The target is the HTH-type transcriptional regulator SarZ from Holdemania.

Target sequence: MKRIRRCLMQVSFSYLICQLRKDYTAFLQSRLDAFELTVGLFPYLIYLEHAGACTPSAMAKQLRQDNGHITRCLDKLEKLDCLKRCRSEQDGRAFVVSLTEKGRQICQEITAANRQWEQRALENLSEDQKNQLNQLLIQVVQDLRPAR

Starting nanobody, numbered sequentially along its chain: EVQLVESGGGLVQPGGSLRLSCAASGFTDDDYLDSWVRQAPGKGLEWIGRINPEGFTRYNPSLKSLVTISRDNSKNTLYLQMNSLRAEDTATYYCARAQFDLGDPLGFELRMVYWGQGTTVTVSS

Computed backbone of the complex, before any changes:
Amino acid sequence: MKRIRRCLMQVSFSYLICQLRKDYTAFLQSRLDAFELTVGLFPYLIYLEHAGACTPSAMAKQLRQDNGHITRCLDKLEKLDCLKRCRSEQDGRAFVVSLTEKGRQICQEITAANRQWEQRALENLSEDQKNQLNQLLIQVVQDLRPAR
Amino acid sequence: EVQLVESGGGLVQPGGSLRLSCAASGFTDDDYLDSWVRQAPGKGLEWIGRINPEGFTRYNPSLKSLVTISRDNSKNTLYLQMNSLRAEDTATYYCARAQFDLGDPLGFELRMVYWGQGTTVTVSS
Repeated sequence: MKRIRRCLMQVSFSYLICQLRKDYTAFLQSRLDAFELTVGLFPYLIYLEHAGACTPSAMAKQLRQDNGHITRCLDKLEKLDCLKRCRSEQDGRAFVVSLTEKGRQICQEITAANRQWEQRALENLSEDQKNQLNQLLIQVVQDLRPAR
Repeated sequence: EVQLVESGGGLVQPGGSLRLSCAASGFTDDDYLDSWVRQAPGKGLEWIGRINPEGFTRYNPSLKSLVTISRDNSKNTLYLQMNSLRAEDTATYYCARAQFDLGDPLGFELRMVYWGQGTTVTVSS
């Protein structure tokens, strides 16, 4: 029967996604361990690297996070000397958070490590295969998340 | 329909100054990080700087002394002030709006979600 031969050797797409996520998350956590950071805390540092500075309430609004949760994360990061609080030049009663030099260096090192992971993950694919994989994944993501 | 439209480009003499504008229309969200990016003829994209919704800026260190980014929220307009222009500043200048996606646990990429069409600046005697 012709139909039986078409389907014999596929692994599920969900299995592949889970394996990739596990490897990626483990890689980044292993690099963050050197800085006593978690994959859950690092996004707030990389946000500040891009945004420069912000108030905690603006961060909560922009990241769609609860204000209490933001405060707890920022307190942990300040204790690790990854960010600092300063008085706002725009509003002398408000405090803004910004990266310390340590926080900036961590962002640079983790961003470089991420590029290394991506290069290694795809190293055995041709440029045509990389492009095709990217386009197929974009299509799948767009179909699951229709435009707003 | 969302749109970014740059203007203010043209011919300027070395040592001169120029202010570029980027008019935003149709946007309903206010959580963008706005950037200026340029592309010299035959070269890749070069990031100039960024401004967040609260007005804090970051600059490419090599351009920091030459440029100022500002925004007028009442006009939905982003500005790039350039001073002491030299021939190497000849490029097409783009504004772009980026969003940060925290849905990914790591949120590394700042994606330029919207781009303008660009405005050309030529610095020549």

Every structure and binding outcome here is a computer prediction, not a measurement.

## Mutant 1: position 106

L106I, in CDR3, leaves predicted binding essentially unchanged. Leucine and isoleucine both rest against the target's Tyr24 and Leu28, so this helical patch seems indifferent to where the side chain branches. The starting design remains the parent, the best design so far, on which each new mutant is built.

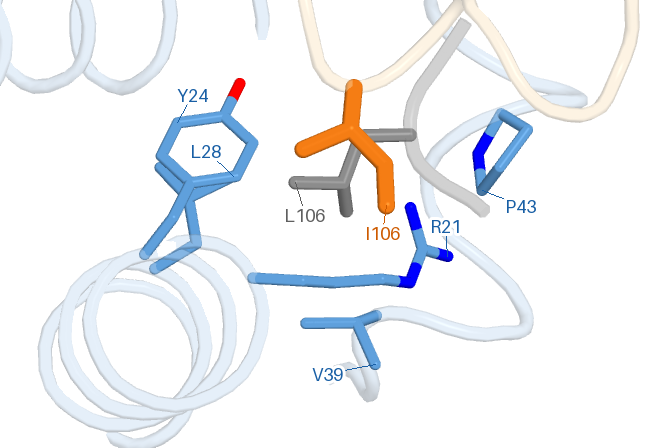
L106I near target Tyr24 and Leu28, with the old side chain in gray, the new one in orange and target residues in blue. Dashes in these pictures mark polar contacts in a single prediction; the text counts only contacts that most of the models share.

## Mutant 2: position 31

D31S, in CDR1, is expected neither to help nor to hurt. Asp31 only grazes target Gln62 and Arg64. Serine settles against Gln62, but the binder's Asn52 loses its hydrogen bond to the backbone of target Ala51, and its Glu54 loses contact with target Cys54. These changes may cancel, and the parent stays.

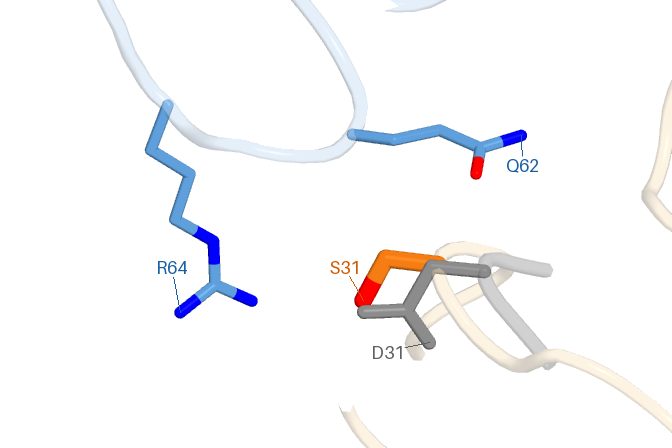
D31S beside target Gln62 and Arg64.

## Mutant 3: positions 33, 55, 56 and 58

L33R in CDR1, with G55N, F56W and R58Y in CDR2, is predicted to weaken binding greatly. In the parent, Leu33 touches target His50, Phe56 covers target Ala53 and Val96, and Arg58 forms a salt bridge with target Glu49. The mutant cannot be placed reliably on the target, so contacts cannot tell us which mutation is responsible.

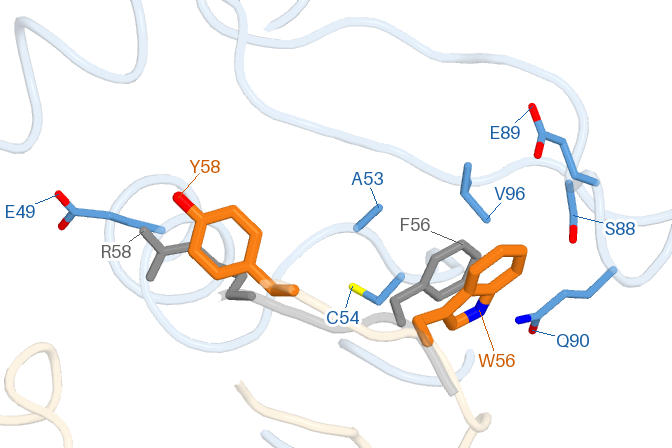
F56W and R58Y near target Glu49, Ala53 and Val96.

## Mutant 4: positions 54 and 56

With E54D and F56Y in CDR2, predicted binding is sharply reduced, and no dependable complex emerges. The parent's Glu54 lies along target Cys54, Thr55 and Ala58, hydrogen bonding to both the backbone and side chain of Thr55. Aspartate keeps the charge but may be too short for those bonds, although its effect is not separated from that of F56Y.

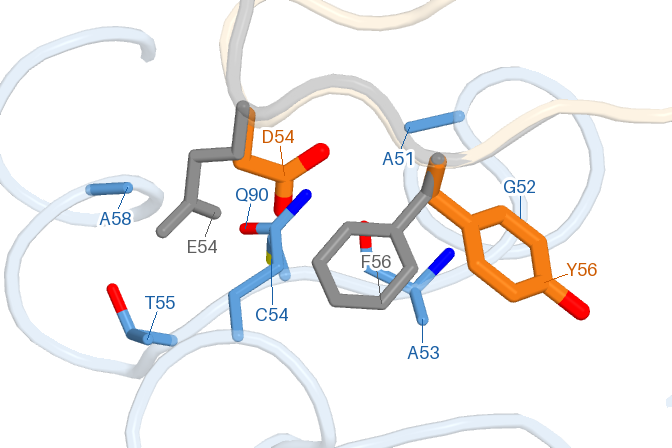
E54D and F56Y, laid onto the parent's pose, near target Ala53, Cys54 and Thr55.

## Mutant 5: positions 30, 54, 56 and 108

D30W, E54M, F56I and F108V, spanning all three CDRs, are together expected to reduce affinity. Trp30 gives up a salt bridge to target Lys61, which binder Asp31 takes over. Met54 still touches target Thr55 but without the hydrogen bonds, and Ile56 no longer reaches target Val96. Val108 trades target Leu28, Phe42, Ile110 and Asn114 for Thr111. Any of these losses could contribute.

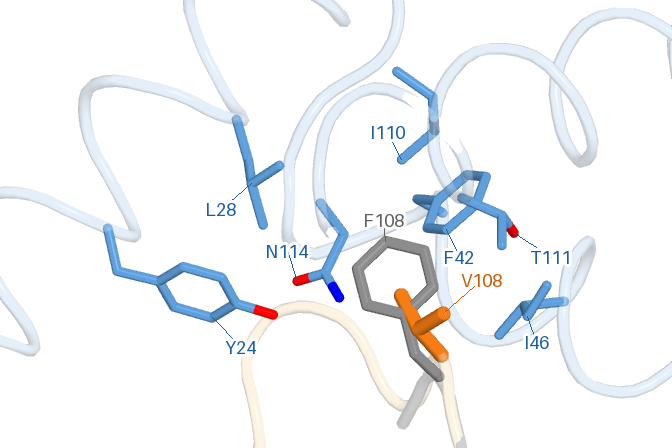
F108V among target Leu28, Phe42, Ile110, Thr111 and Asn114.

## Mutant 6: position 50

Predicted binding is about the same after R50T in CDR2, so the parent stays. The short threonine loses arginine's hydrogen bond to the backbone of target His50, and the salt bridge from binder Arg58 to target Glu49 also disappears. Neither interaction appears essential.

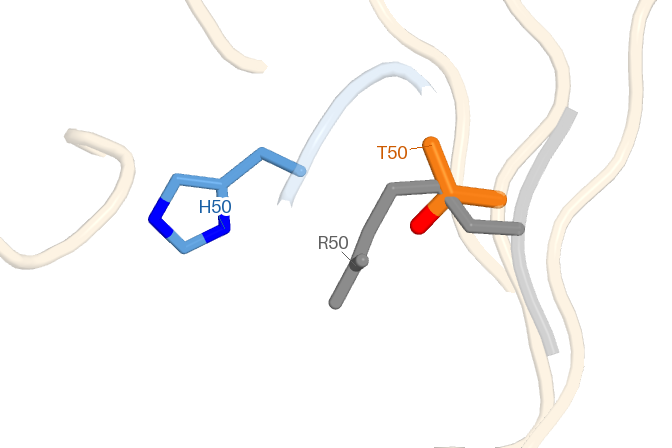
R50T beside target His50.

## Mutant 7: positions 50 and 54

The CDR2 pair R50G and E54L is expected to hurt badly, and the mutant has no trustworthy pose. Since position 50 tolerates threonine, suspicion falls on Leu54, whose side chain cannot hydrogen bond to target Thr55. However, glycine at 50 could also loosen the base of the loop.

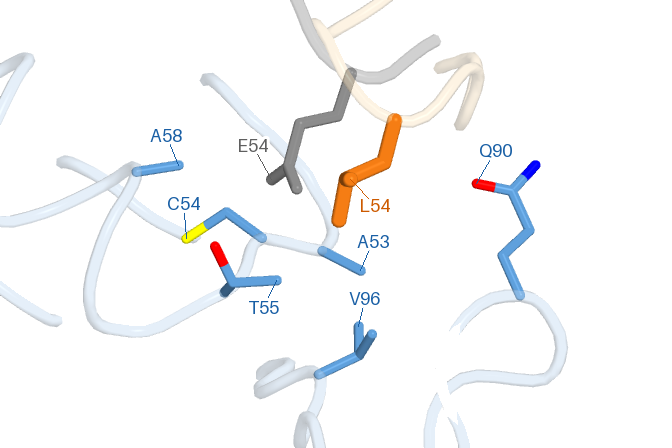
E54L near target Cys54, Thr55 and Ala58.

## Mutant 8: positions 53, 54, 56 and 108

A mutant carrying P53G, E54F and F56I in CDR2 and F108H in CDR3 is predicted to bind far more weakly. Its placement is too uncertain to read contacts from. Plausible causes include losing the rigid Pro53, which leans on target Gln62, and again removing the polar tip of binder Glu54.

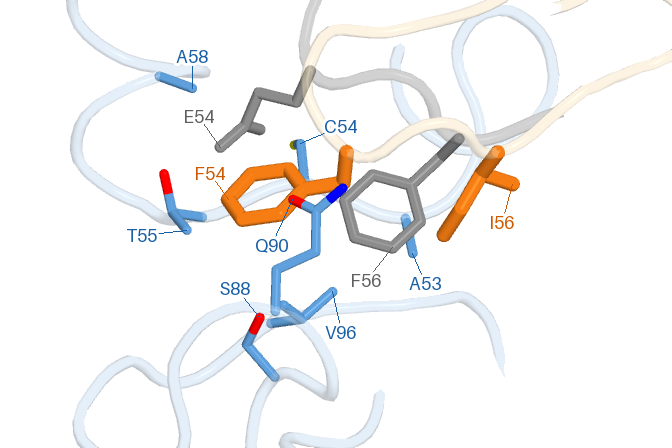
E54F and F56I near target Ala53, Thr55 and Val96.

## Mutant 9: position 33

L33F, in CDR1, is predicted to strengthen binding. Where leucine touches target His50, phenylalanine lies against target Tyr47 and Ala51, and its broad ring probably covers this helix more fully. Binder Arg58 also gains contact with Ala51 while losing its salt bridge to target Glu49. This mutant becomes the parent.

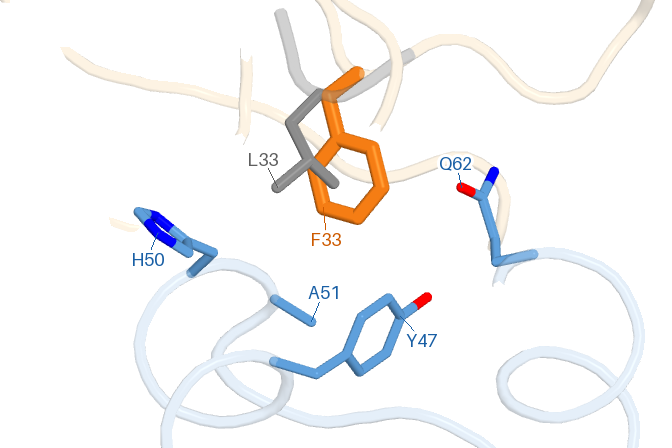
L33F beside target Tyr47, His50 and Ala51.

## Mutant 10: positions 56 and 58

F56Y and R58V, both in CDR2, are expected to enhance affinity, and both are carried forward. Tyr56 covers target Ala53, Cys54 and Val96 just as phenylalanine does. Val58 gives up arginine's hydrogen bond to the backbone of target Glu49 and hardly reaches the surface. The contacts do not explain the gain, but tolerance of Tyr56 points toward E54D as the problem in mutant 4.

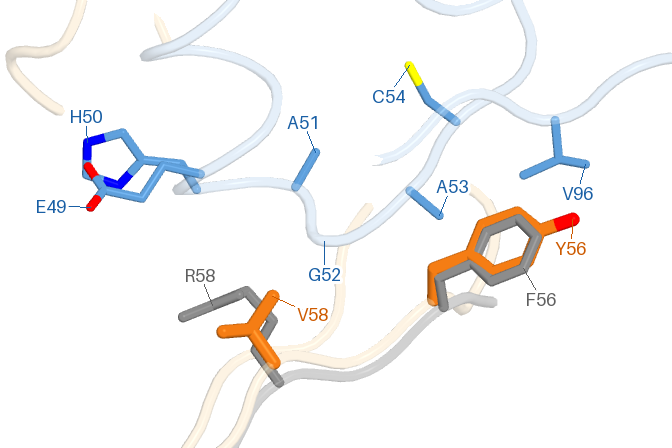
F56Y and R58V near target Glu49, Ala53, Cys54 and Val96.

## Mutant 11: positions 54 and 108

Combining E54D in CDR2 with F108I in CDR3 greatly reduces predicted binding. Asp54 loses the hydrogen bonds to target Thr55, supporting the idea that reach matters as well as charge. Ile108 only skims target Ile46, where the current parent's Phe108 rests, and its backbone no longer bonds to target His50. New contacts elsewhere, including a salt bridge from binder Asp31 to target Arg64, do not compensate.

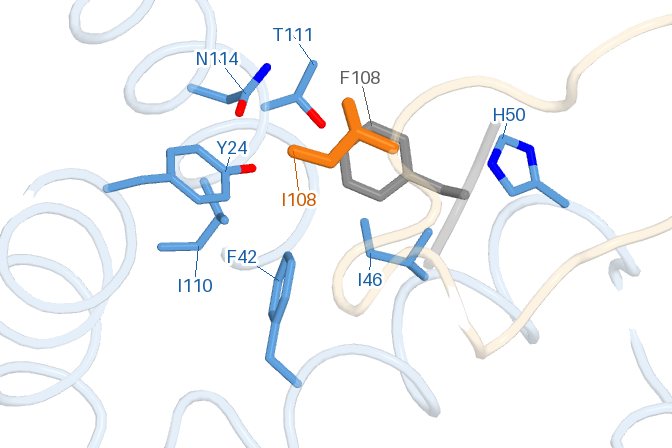
F108I near target Tyr24, Ile46, His50 and Asn114.

## Mutant 12: position 108

F108V alone is expected to make little difference, and the parent keeps Phe108. Valine loses the same interactions with target Ile46 and His50 that isoleucine does. They therefore seem dispensable, which makes E54D the likelier cause of the drop in mutant 11.

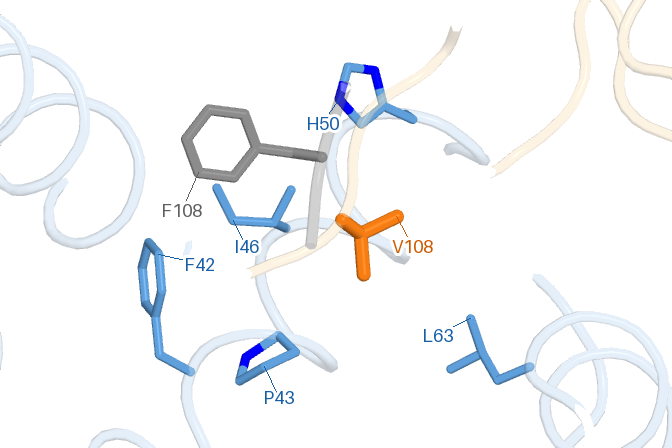
F108V near target Ile46 and His50.

## Mutant 13: positions 33, 50, 56 and 58

F33L in CDR1, with R50T, Y56M and V58H in CDR2, is predicted to weaken binding severely. Leu33 loses target Tyr47, Thr50 loses the hydrogen bonds to target His50, and Met56 retains only target Val96. His58 does meet target Ala51 and Gly52, but binder Asn52 no longer bonds to Ala51. Removing both aromatic rings may be costly, though no mutation is isolated.

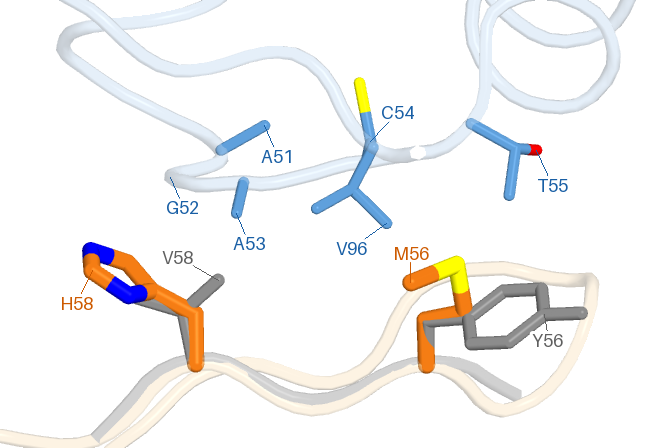
Y56M and V58H near target Ala51, Gly52 and Val96, with the parent laid onto the mutant's pose.

## Mutant 14: positions 33 and 56

F33T in CDR1 and Y56F in CDR2 are expected to hurt a great deal. Phe56 preserves the contacts with target Ala53, Cys54 and Val96, whereas the small, polar Thr33 loses hold of target Tyr47, His50 and Ala51. The missing ring at 33 is the probable cause.

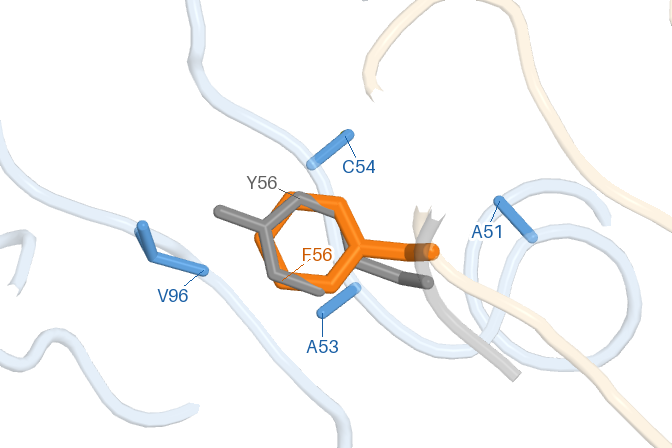
Y56F beside target Ala53, Cys54 and Val96.

## Mutant 15: positions 56 and 57

With Y56F and T57N in CDR2, predicted binding is effectively unchanged, and the parent stays. Either ring at 56 covers the same patch, and either residue at 57 merely brushes target Gly52. The tyrosine hydroxyl seems unnecessary, reinforcing the case against F33T in mutant 14.

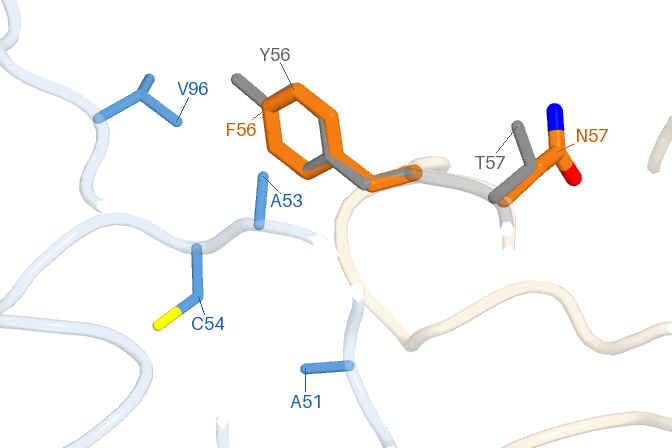
Y56F and T57N near target Ala51, Ala53, Cys54 and Val96.

## Mutant 16: positions 29, 102, 105 and 111

The mutant with D29L in CDR1 and L102F, P105G and R111I in CDR3 is predicted to bind more tightly, and all four mutations are kept. Phe102 retains leucine's contact with target Leu63 and adds Pro43 and Tyr44, plausibly filling this hydrophobic site better. Ile111 removes a positive charge near target Arg145, which may relieve repulsion. Leu29 makes no lasting contact, and Gly105 scarcely meets target Pro43. Elsewhere, binder Pro53 gains target Gln62 while binder Phe33 loses target His50. No single mutation can take the credit.

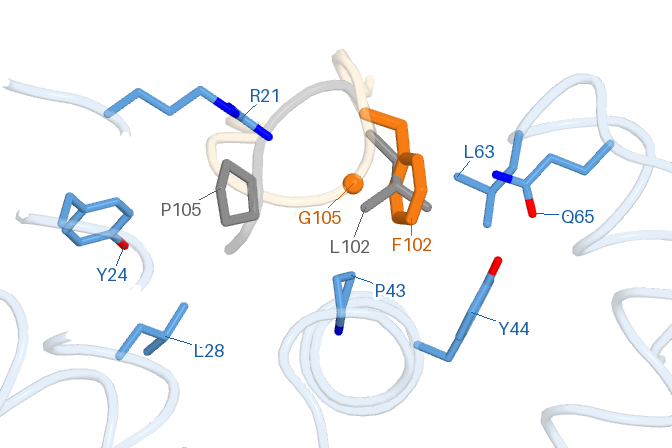
L102F and P105G near target Pro43, Tyr44 and Leu63.

## What the target wants

Mutant 16 is the best design overall and is predicted to bind far more tightly than the starting nanobody. It carries D29L, L33F, F56Y, R58V, L102F, P105G and R111I.

Final sequence: EVQLVESGGGLVQPGGSLRLSCAASGFTLDDYFDSWVRQAPGKGLEWIGRINPEGYTVYNPSLKSLVTISRDNSKNTLYLQMNSLRAEDTATYYCARAQFDFGDGLGFELIMVYWGQGTTVTVSS

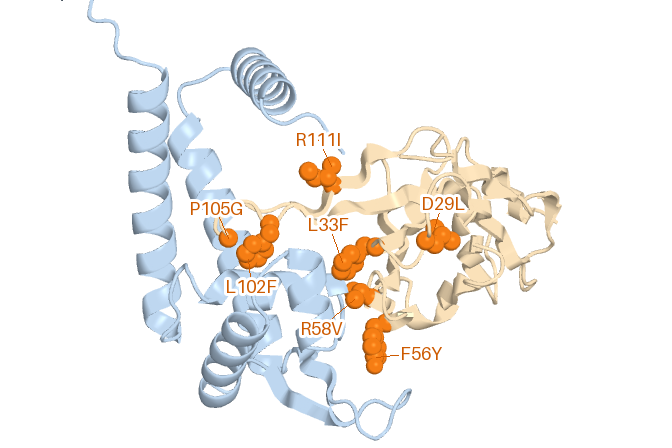
The final complex, with the target in pale blue, the binder in pale orange and side chains that differ from the start as orange spheres.

The predictions favor a CDR2 that hydrogen bonds along the target's loop from Ala51 to Thr55. Binder Asn52 engages the backbone of Ala51 and Ala53, while binder Glu54 has the length and polarity to engage Thr55. Beside them, either tyrosine or phenylalanine at 56 covers target Ala53 and Val96.

They also favor aromatic rings against the target helix that spans Pro43 to Ala51. The clearest evidence is for binder Phe33, on target Tyr47 and Ala51. Phe102 and an uncharged residue at 111 are supported only as part of a group. The binder's Phe100 and Leu110 touch target His50, and its Asp104 pairs with target Arg21, but none of these is tested by mutation. Binder positions 31, 50, 58, 106 and 108 each accept at least one alternative.

The changes to avoid are a small polar residue at 33 and a shorter or hydrophobic replacement for Glu54. Every mutant lacking that glutamate, or lacking both phenylalanine and tyrosine at 56, has reduced predicted binding, although each carries other mutations too.